# Tuning a nanobody against a DinB family protein

The target is a DinB family protein from Bacteroidota, possibly a single domain of it, and the binder is a 123-residue nanobody.

Target sequence: MNNLLKFQYQLVKESRAVVLRYLELQVQDDLLKGVDTFNGKSIAFMMVHVANTYIAWVGNFALAMQRPYYTESEFTMVAQLRTIFKDVDLIMEQFITGFATDTMRAVKGYKWADQYIETDAYSIFTHVLTHEFHHKGQIMTMGRLLGHTPPDTDVMRF

Starting nanobody: QVQLQESGGGLVQAGGSLRLSCAASGRTSSIALMGWFRQAPGKEREFVTAIAWSDGSTNYADSVKGRFTISRDNAKNTAYLQMNSLKPEDTAVYYCAGNRNFFVRERTDLDYWGQGTQVTVSS

This is the structural model for those sequences.
């Protein structure tokens, strides 16, 4: 199980590298432009939201790290986005290693300070990975709407 | 770190409205979640509503859905609770609360609490 989680996250990182290169080389300053069909949100906003979701579910919920969240308006360049995702990668490394022998170990708490949640490390891992890919689709659409034809960002890129 | 100050409580007739405010000061960048709990005489403190600071998504207790609305003003680090169609059973001390984590281990174990403001709804 631990080798599978590590392998899956490596594939996610490789796809994210393609996204980050696209943002740096093609999207550029449009990274910060609001997109009307996304309630005026920018690509930068969406990227930071993805990072914060890893922090919330993995860092703070599963690992009890008490990490502060990033504020979207503070991130205006791709180099800054690369830095916060390096931080996310370190959190994910600790998580995969910490659950290596028991991916079904229960994680319990209250979402919203109200809704009881009982789940496990594998479900949390699946959630954050699929959440990133959900928003990756939105980010690629936003780039196209801003006039920047996106690359192939699938896990299997041939 | 973070100090929370409520305002806007008072006495109102059934069917009326009140608006509560909760101003956060200090290291407010650490707040992930803000909301309100309430405690009626002789009862345990209960969840009313919360708002996620990052994206503005909300959650409401069933007893207040459709009547109460939480909102935020990020520039002022302030959350607002609009309470409409108030009922006598809404009478309670309302506490603003905030948390560094979106998740808590025990239901009322939040990092930051205000002093509370009395809301009294007369029949």

The site combines a strand region, running into a loop at the target's Trp112, Ala113 and Asp114, with a helical patch around its Trp57 and Phe61. Numbering is sequential along each chain, rather than following an antibody scheme. Every structure and outcome here is a computer prediction of binding, not a measurement.

## Step 1: Leu33Ile and Ala52Ser

Leu33Ile in CDR1 and Ala52Ser in CDR2 together score above the starting design, and both are kept. Each position rests against the target's Trp112 before and after, so the contacts neither explain the gain nor show which replacement matters.

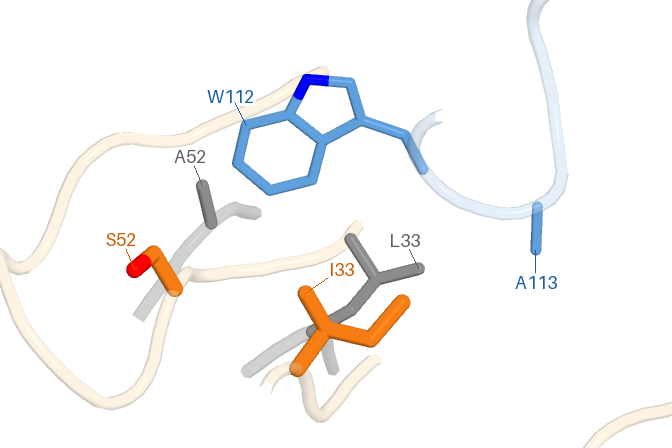
Leu33Ile and Ala52Ser near the target's Trp112 and Ala113, with old side chains gray, new ones orange and target residues blue. Dashes in these pictures mark polar contacts in a single prediction; the discussion ignores those that don't recur across predictions.

## Step 2: Val104Leu

Val104Leu in CDR3 scores below the best design so far. Leucine keeps valine's backbone hydrogen bond to the target's Tyr110 and its packing on Ala113. However, the binder's Asn59 and Arg100 lose hydrogen bonds to the target, so the longer side chain may nudge the nanobody out of place.

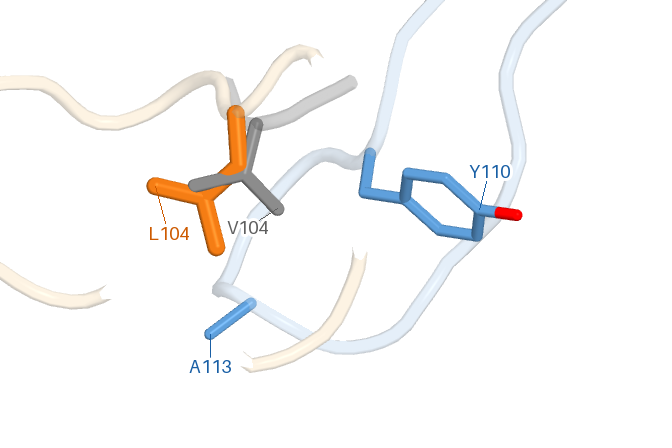
Val104Leu beside the target's Tyr110 and Ala113.

## Step 3: Val104Ala

With Val104Ala, the score falls below the best design so far. The backbone bond survives, but alanine no longer reaches the target's Ala113, and the binder's Asn59 and Asn101 each lose a hydrogen bond. In this design, valine's extra carbons seem to help seat the loop, and valine stays.

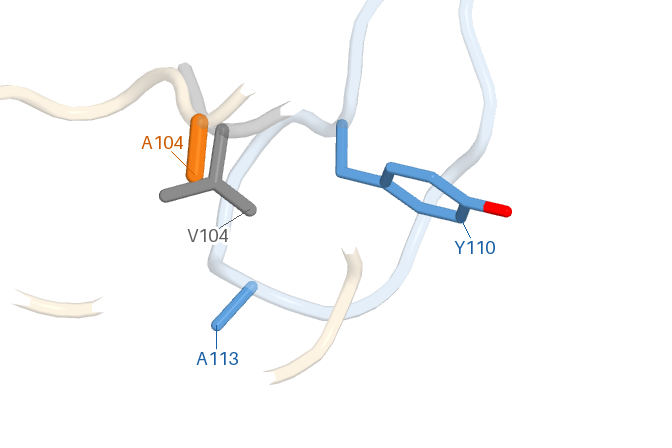
Val104Ala beside the target's Tyr110 and Ala113.

## Step 4: Asp55Leu and Phe102Asp

Pairing Asp55Leu in CDR2 with Phe102Asp in CDR3 scores below the best design so far. Position 55 trades contact with the target's Phe45 for His49. Asp102 keeps phenylalanine's contacts and adds a hydrogen bond to the target's Tyr69, while the binder's Asn59 loses one. Placing a charge between aromatic rings may be costly, but either replacement could be responsible, and both are dropped.

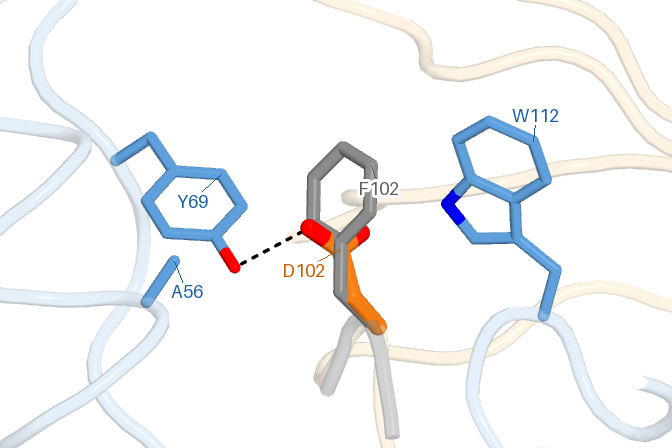
Phe102Asp with the target's Ala56, Tyr69 and Trp112.

## Step 5: Asp55Trp

Asp55Trp scores above the best design so far and is carried forward. Aspartate touched only the target's Phe45, whereas tryptophan spreads across Lys41, Phe45, Met46, His49 and His135. Its broad ring plausibly covers a largely nonpolar patch that aspartate left open. The binder's Ser54 also gains a hydrogen bond to the target's Glu72, though CDR3 gives up bonds from Arg100 and Asn101.

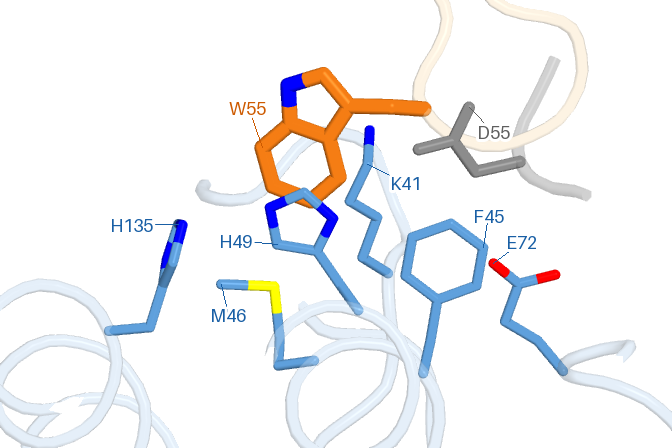
Asp55Trp among the target's Lys41, Phe45, Met46, His49, Glu72 and His135.

## Step 6: Thr108Tyr

Thr108Tyr in CDR3 lifts the score above the best design so far and is kept. Threonine had no lasting contact, but tyrosine lies against the target's Asp114 and forms a backbone hydrogen bond with Ala113. That bond needs no particular side chain, so the ring may help by positioning the loop. The binder's Asn59 loses its bond to the target's Asp114.

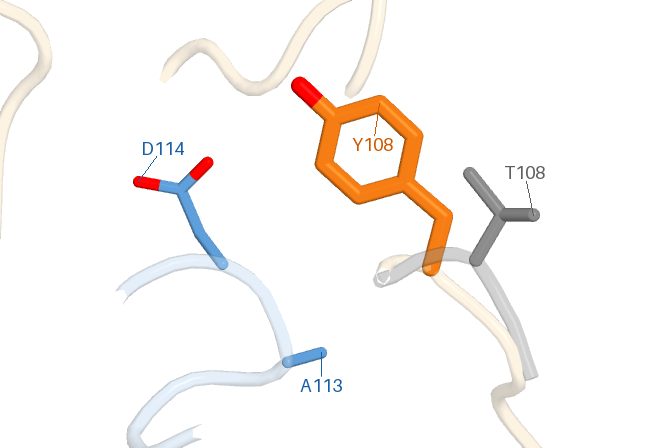
Thr108Tyr next to the target's Ala113 and Asp114.

## Step 7: Val104Ala

Val104Ala, now alongside Trp55 and Tyr108, scores about level with the best design so far. This time alanine retains both the backbone bond to the target's Tyr110 and the packing on Ala113. The added contacts may steady the loop enough to tolerate a smaller residue. Valine remains.

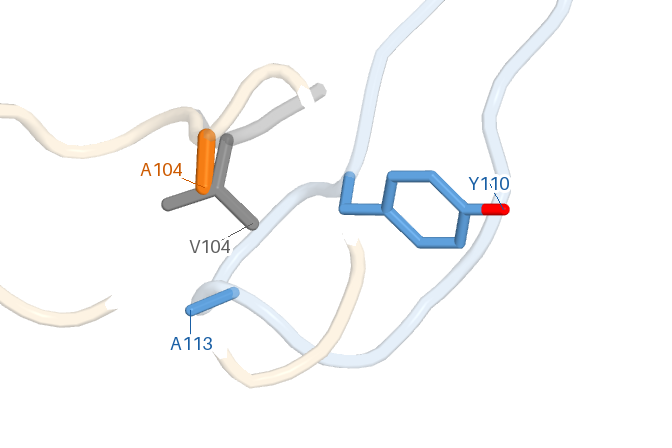
Val104Ala with the target's Tyr110 and Ala113.

## Step 8: Thr58Leu and Phe102Ala

Thr58Leu in CDR2, combined with Phe102Ala, scores below the best design so far. Position 58 only grazes the target either way. Ala102 holds the backbone bond to the target's Trp112 but loses packing on Lys111 and Trp112 and a bond to Tyr69. That makes it the likelier cause, although it is not tested alone. Neither is kept.

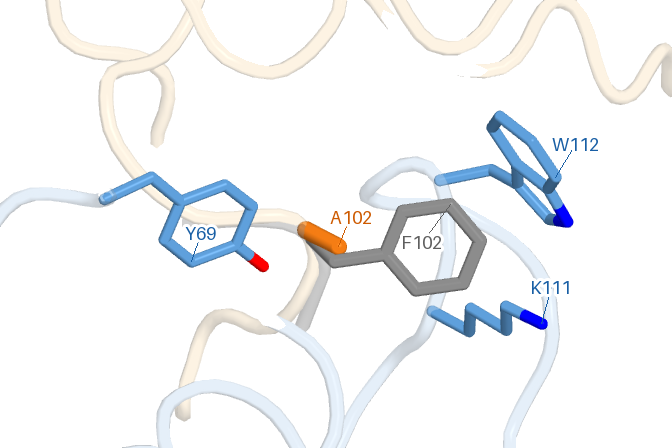
Phe102Ala near the target's Tyr69, Lys111 and Trp112.

## Step 9: Ile51Ser and Phe102Thr

Ile51Ser in CDR2 and Phe102Thr leave the score roughly even with the best design so far. Position 51 stays at the fringe. Thr102 stops packing on the target's Trp112 but keeps both backbone bonds and adds a hydrogen bond to Tyr69, perhaps an even trade. The pair is not adopted.

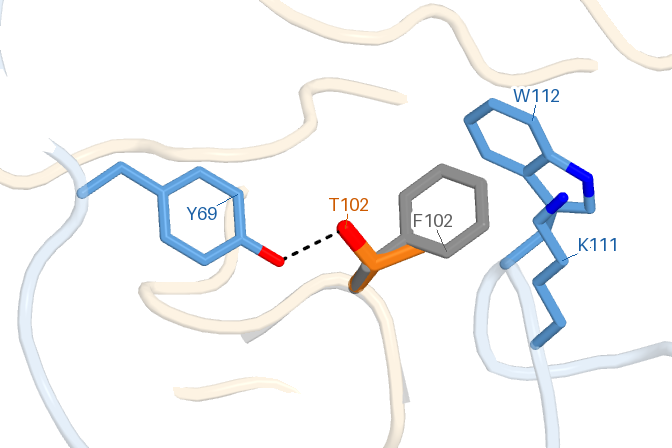
Phe102Thr near the target's Tyr69, Lys111 and Trp112.

## Step 10: Ser52Ala

Reverting with Ser52Ala scores about the same as the best design so far, so serine stays. Both small residues sit against the target's Trp112, and the hydroxyl appears dispensable. This hints that Ile33 mattered more in step 1, though the design has since changed.

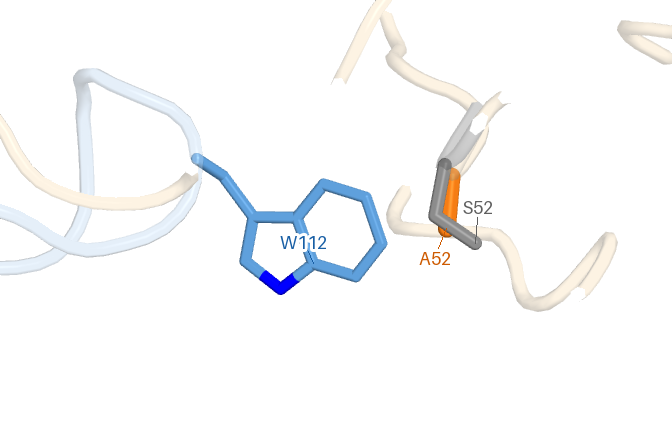
Ser52Ala against the target's Trp112.

## Step 11: Ile33Phe and Phe102His

Together, Ile33Phe and Phe102His score above the best design so far, and both go forward. Phe33 offers an aromatic face to the target's Trp112, where isoleucine packed before. His102 keeps both backbone bonds and the packing on the target's Trp112, exchanges Lys111 for Tyr69, and adds a hydrogen bond to that tyrosine. A polar ring could suit this spot by both packing and bonding, but the two contributions cannot be separated.

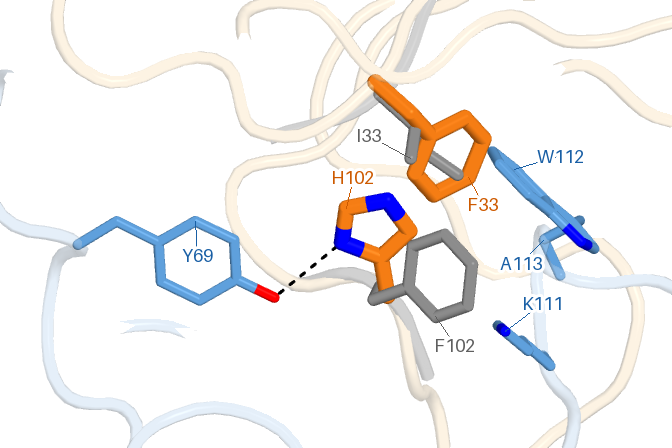
Ile33Phe and Phe102His with the target's Tyr69, Lys111, Trp112 and Ala113.

## Step 12: Val104Trp and Leu110Phe

The CDR3 replacements Val104Trp and Leu110Phe score far below the best design so far and are discarded. Trp104 adds packing on the target's Tyr110 and Trp112, while Phe110 touches the target's Ala113 as leucine did. Meanwhile, the binder's Phe47 leaves the target's Trp112, and its Arg107 loses a bond to the target's Asp114 backbone. The extra bulk probably pries neighbors away.

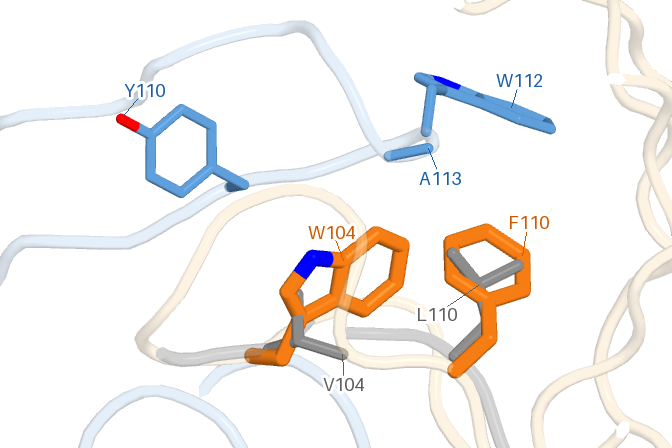
Val104Trp and Leu110Phe around the target's Tyr110, Trp112 and Ala113.

## Step 13: Ser52Thr and Glu106Leu

Ser52Thr with Glu106Leu in CDR3 comes in below the best design so far, and neither is kept. Position 52 still meets the target's Trp112, and position 106 remains peripheral. Some contacts appear elsewhere, but the binder's His102 and Val104 lose packing and its Arg107 loses a hydrogen bond. Threonine's extra methyl may crowd the tryptophan, though Leu106 could also contribute.

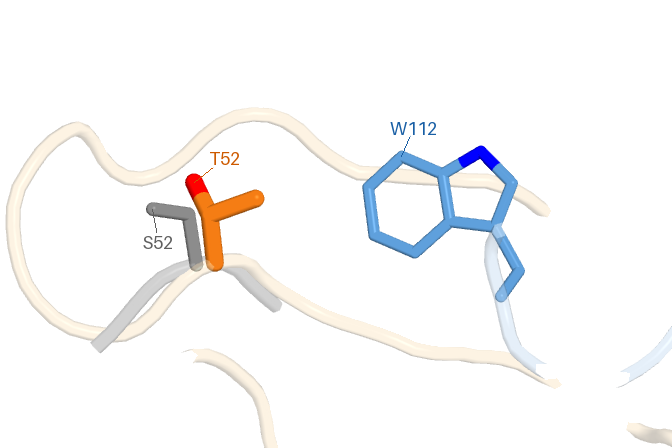
Ser52Thr against the target's Trp112.

## Step 14: Phe103Pro and Val104Leu

Phe103Pro and Val104Leu, neighbors in CDR3, drop the score far below the best design so far and are set aside. Phenylalanine packed on the target's Ala56, Trp57, Phe61 and Lys111. Proline loses Ala56 and Lys111 and gains Ile117, while Leu104 adds packing on the target's Tyr110. The whole nanobody shifts, breaking its Ser54 bond to the target's Glu72. Proline's small, rigid ring may distort the loop, but Leu104 was already unfavorable alone.

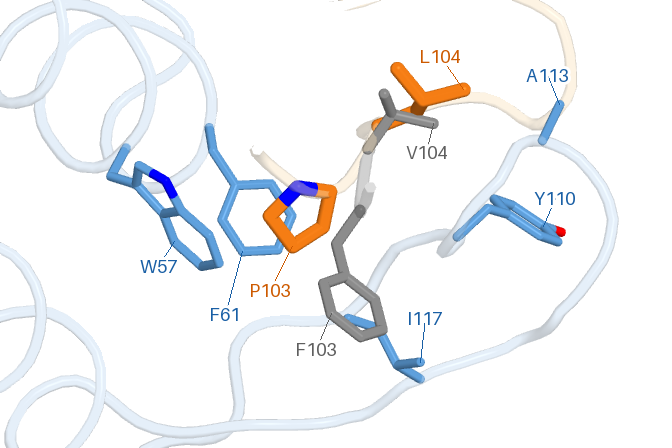
Phe103Pro and Val104Leu near the target's Trp57, Phe61, Tyr110, Ala113 and Ile117, with the old binder laid onto the new pose.

## Step 15: Ala50Leu and Ser57Gly

In CDR2, Ala50Leu and Ser57Gly score below the best design so far and are not retained. Leu50 meets the target's Trp112 as alanine did, and position 57 hardly touches it either way. The binder's Phe47 and Asn59 both lose that tryptophan, suggesting that leucine takes up room they need.

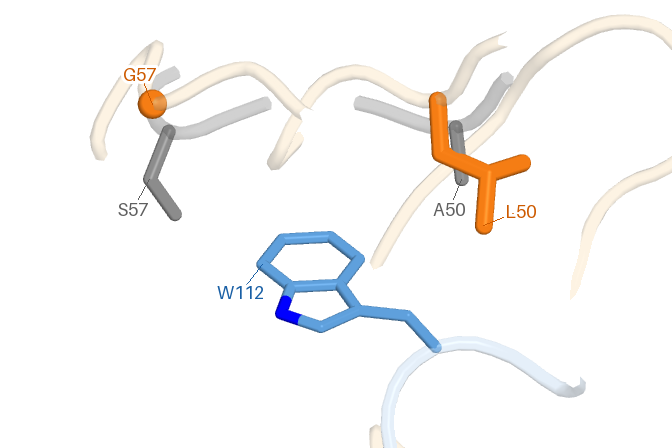
Ala50Leu and Ser57Gly beside the target's Trp112.

## Step 16: Ala50Ile

On its own, Ala50Ile scores below the best design so far, so alanine stays. Isoleucine also touches the target's Trp112, and again the binder's Phe47 and Asn59 lose it. Despite new contacts with the target's Ala113 and Asp114, this isolated replacement supports the inference that position 50 has little spare room.

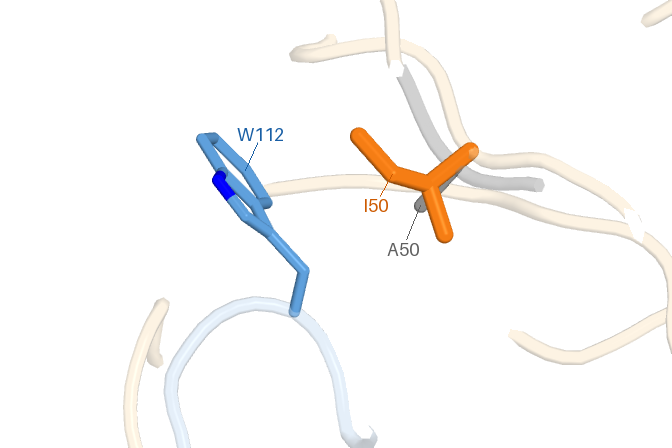
Ala50Ile beside the target's Trp112.

## What the target wants from a binder

The best design overall comes from step 11 and scores far above the start, with a confidently predicted interface. It carries Leu33Phe, Ala52Ser, Asp55Trp, Phe102His and Thr108Tyr.

Final nanobody: QVQLQESGGGLVQAGGSLRLSCAASGRTSSIAFMGWFRQAPGKEREFVTAISWSWGSTNYADSVKGRFTISRDNAKNTAYLQMNSLKPEDTAVYYCAGNRNHFVRERYDLDYWGQGTQVTVSS

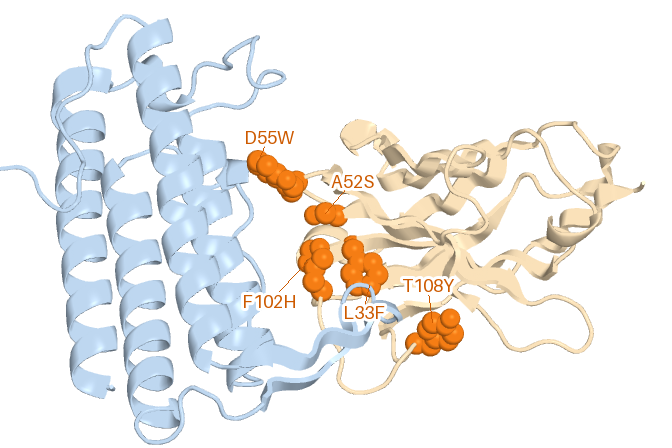
The final complex, with the target pale blue, the binder pale orange and side chains that differ from the start as orange spheres.

The predictions favor a close fit around the target's Trp112, with the binder's Phe33, Phe47 and Asn59 against it and small residues at positions 50 and 52. They also favor tryptophan at binder position 55, covering the patch around the target's Phe45.

In CDR3, positions 102, 104 and 108 form backbone hydrogen bonds with the target's Trp112, Tyr110 and Ala113, respectively. The favored side chains are a compact valine at 104, tyrosine at 108 and histidine at 102, though histidine is tested only together with Phe33. The binder's Phe103 supplies an aromatic ring for the target's Trp57 and Phe61, and its Arg107 forms a salt bridge with the target's Asp114.

The predictions argue against enlarging binder positions 50 and 104 and, less certainly because the replacements are paired, against Thr52, Ala102, Asp102, Pro103 or Phe110. Added bulk appears to help where it covers open surface and to hurt where it displaces existing contacts.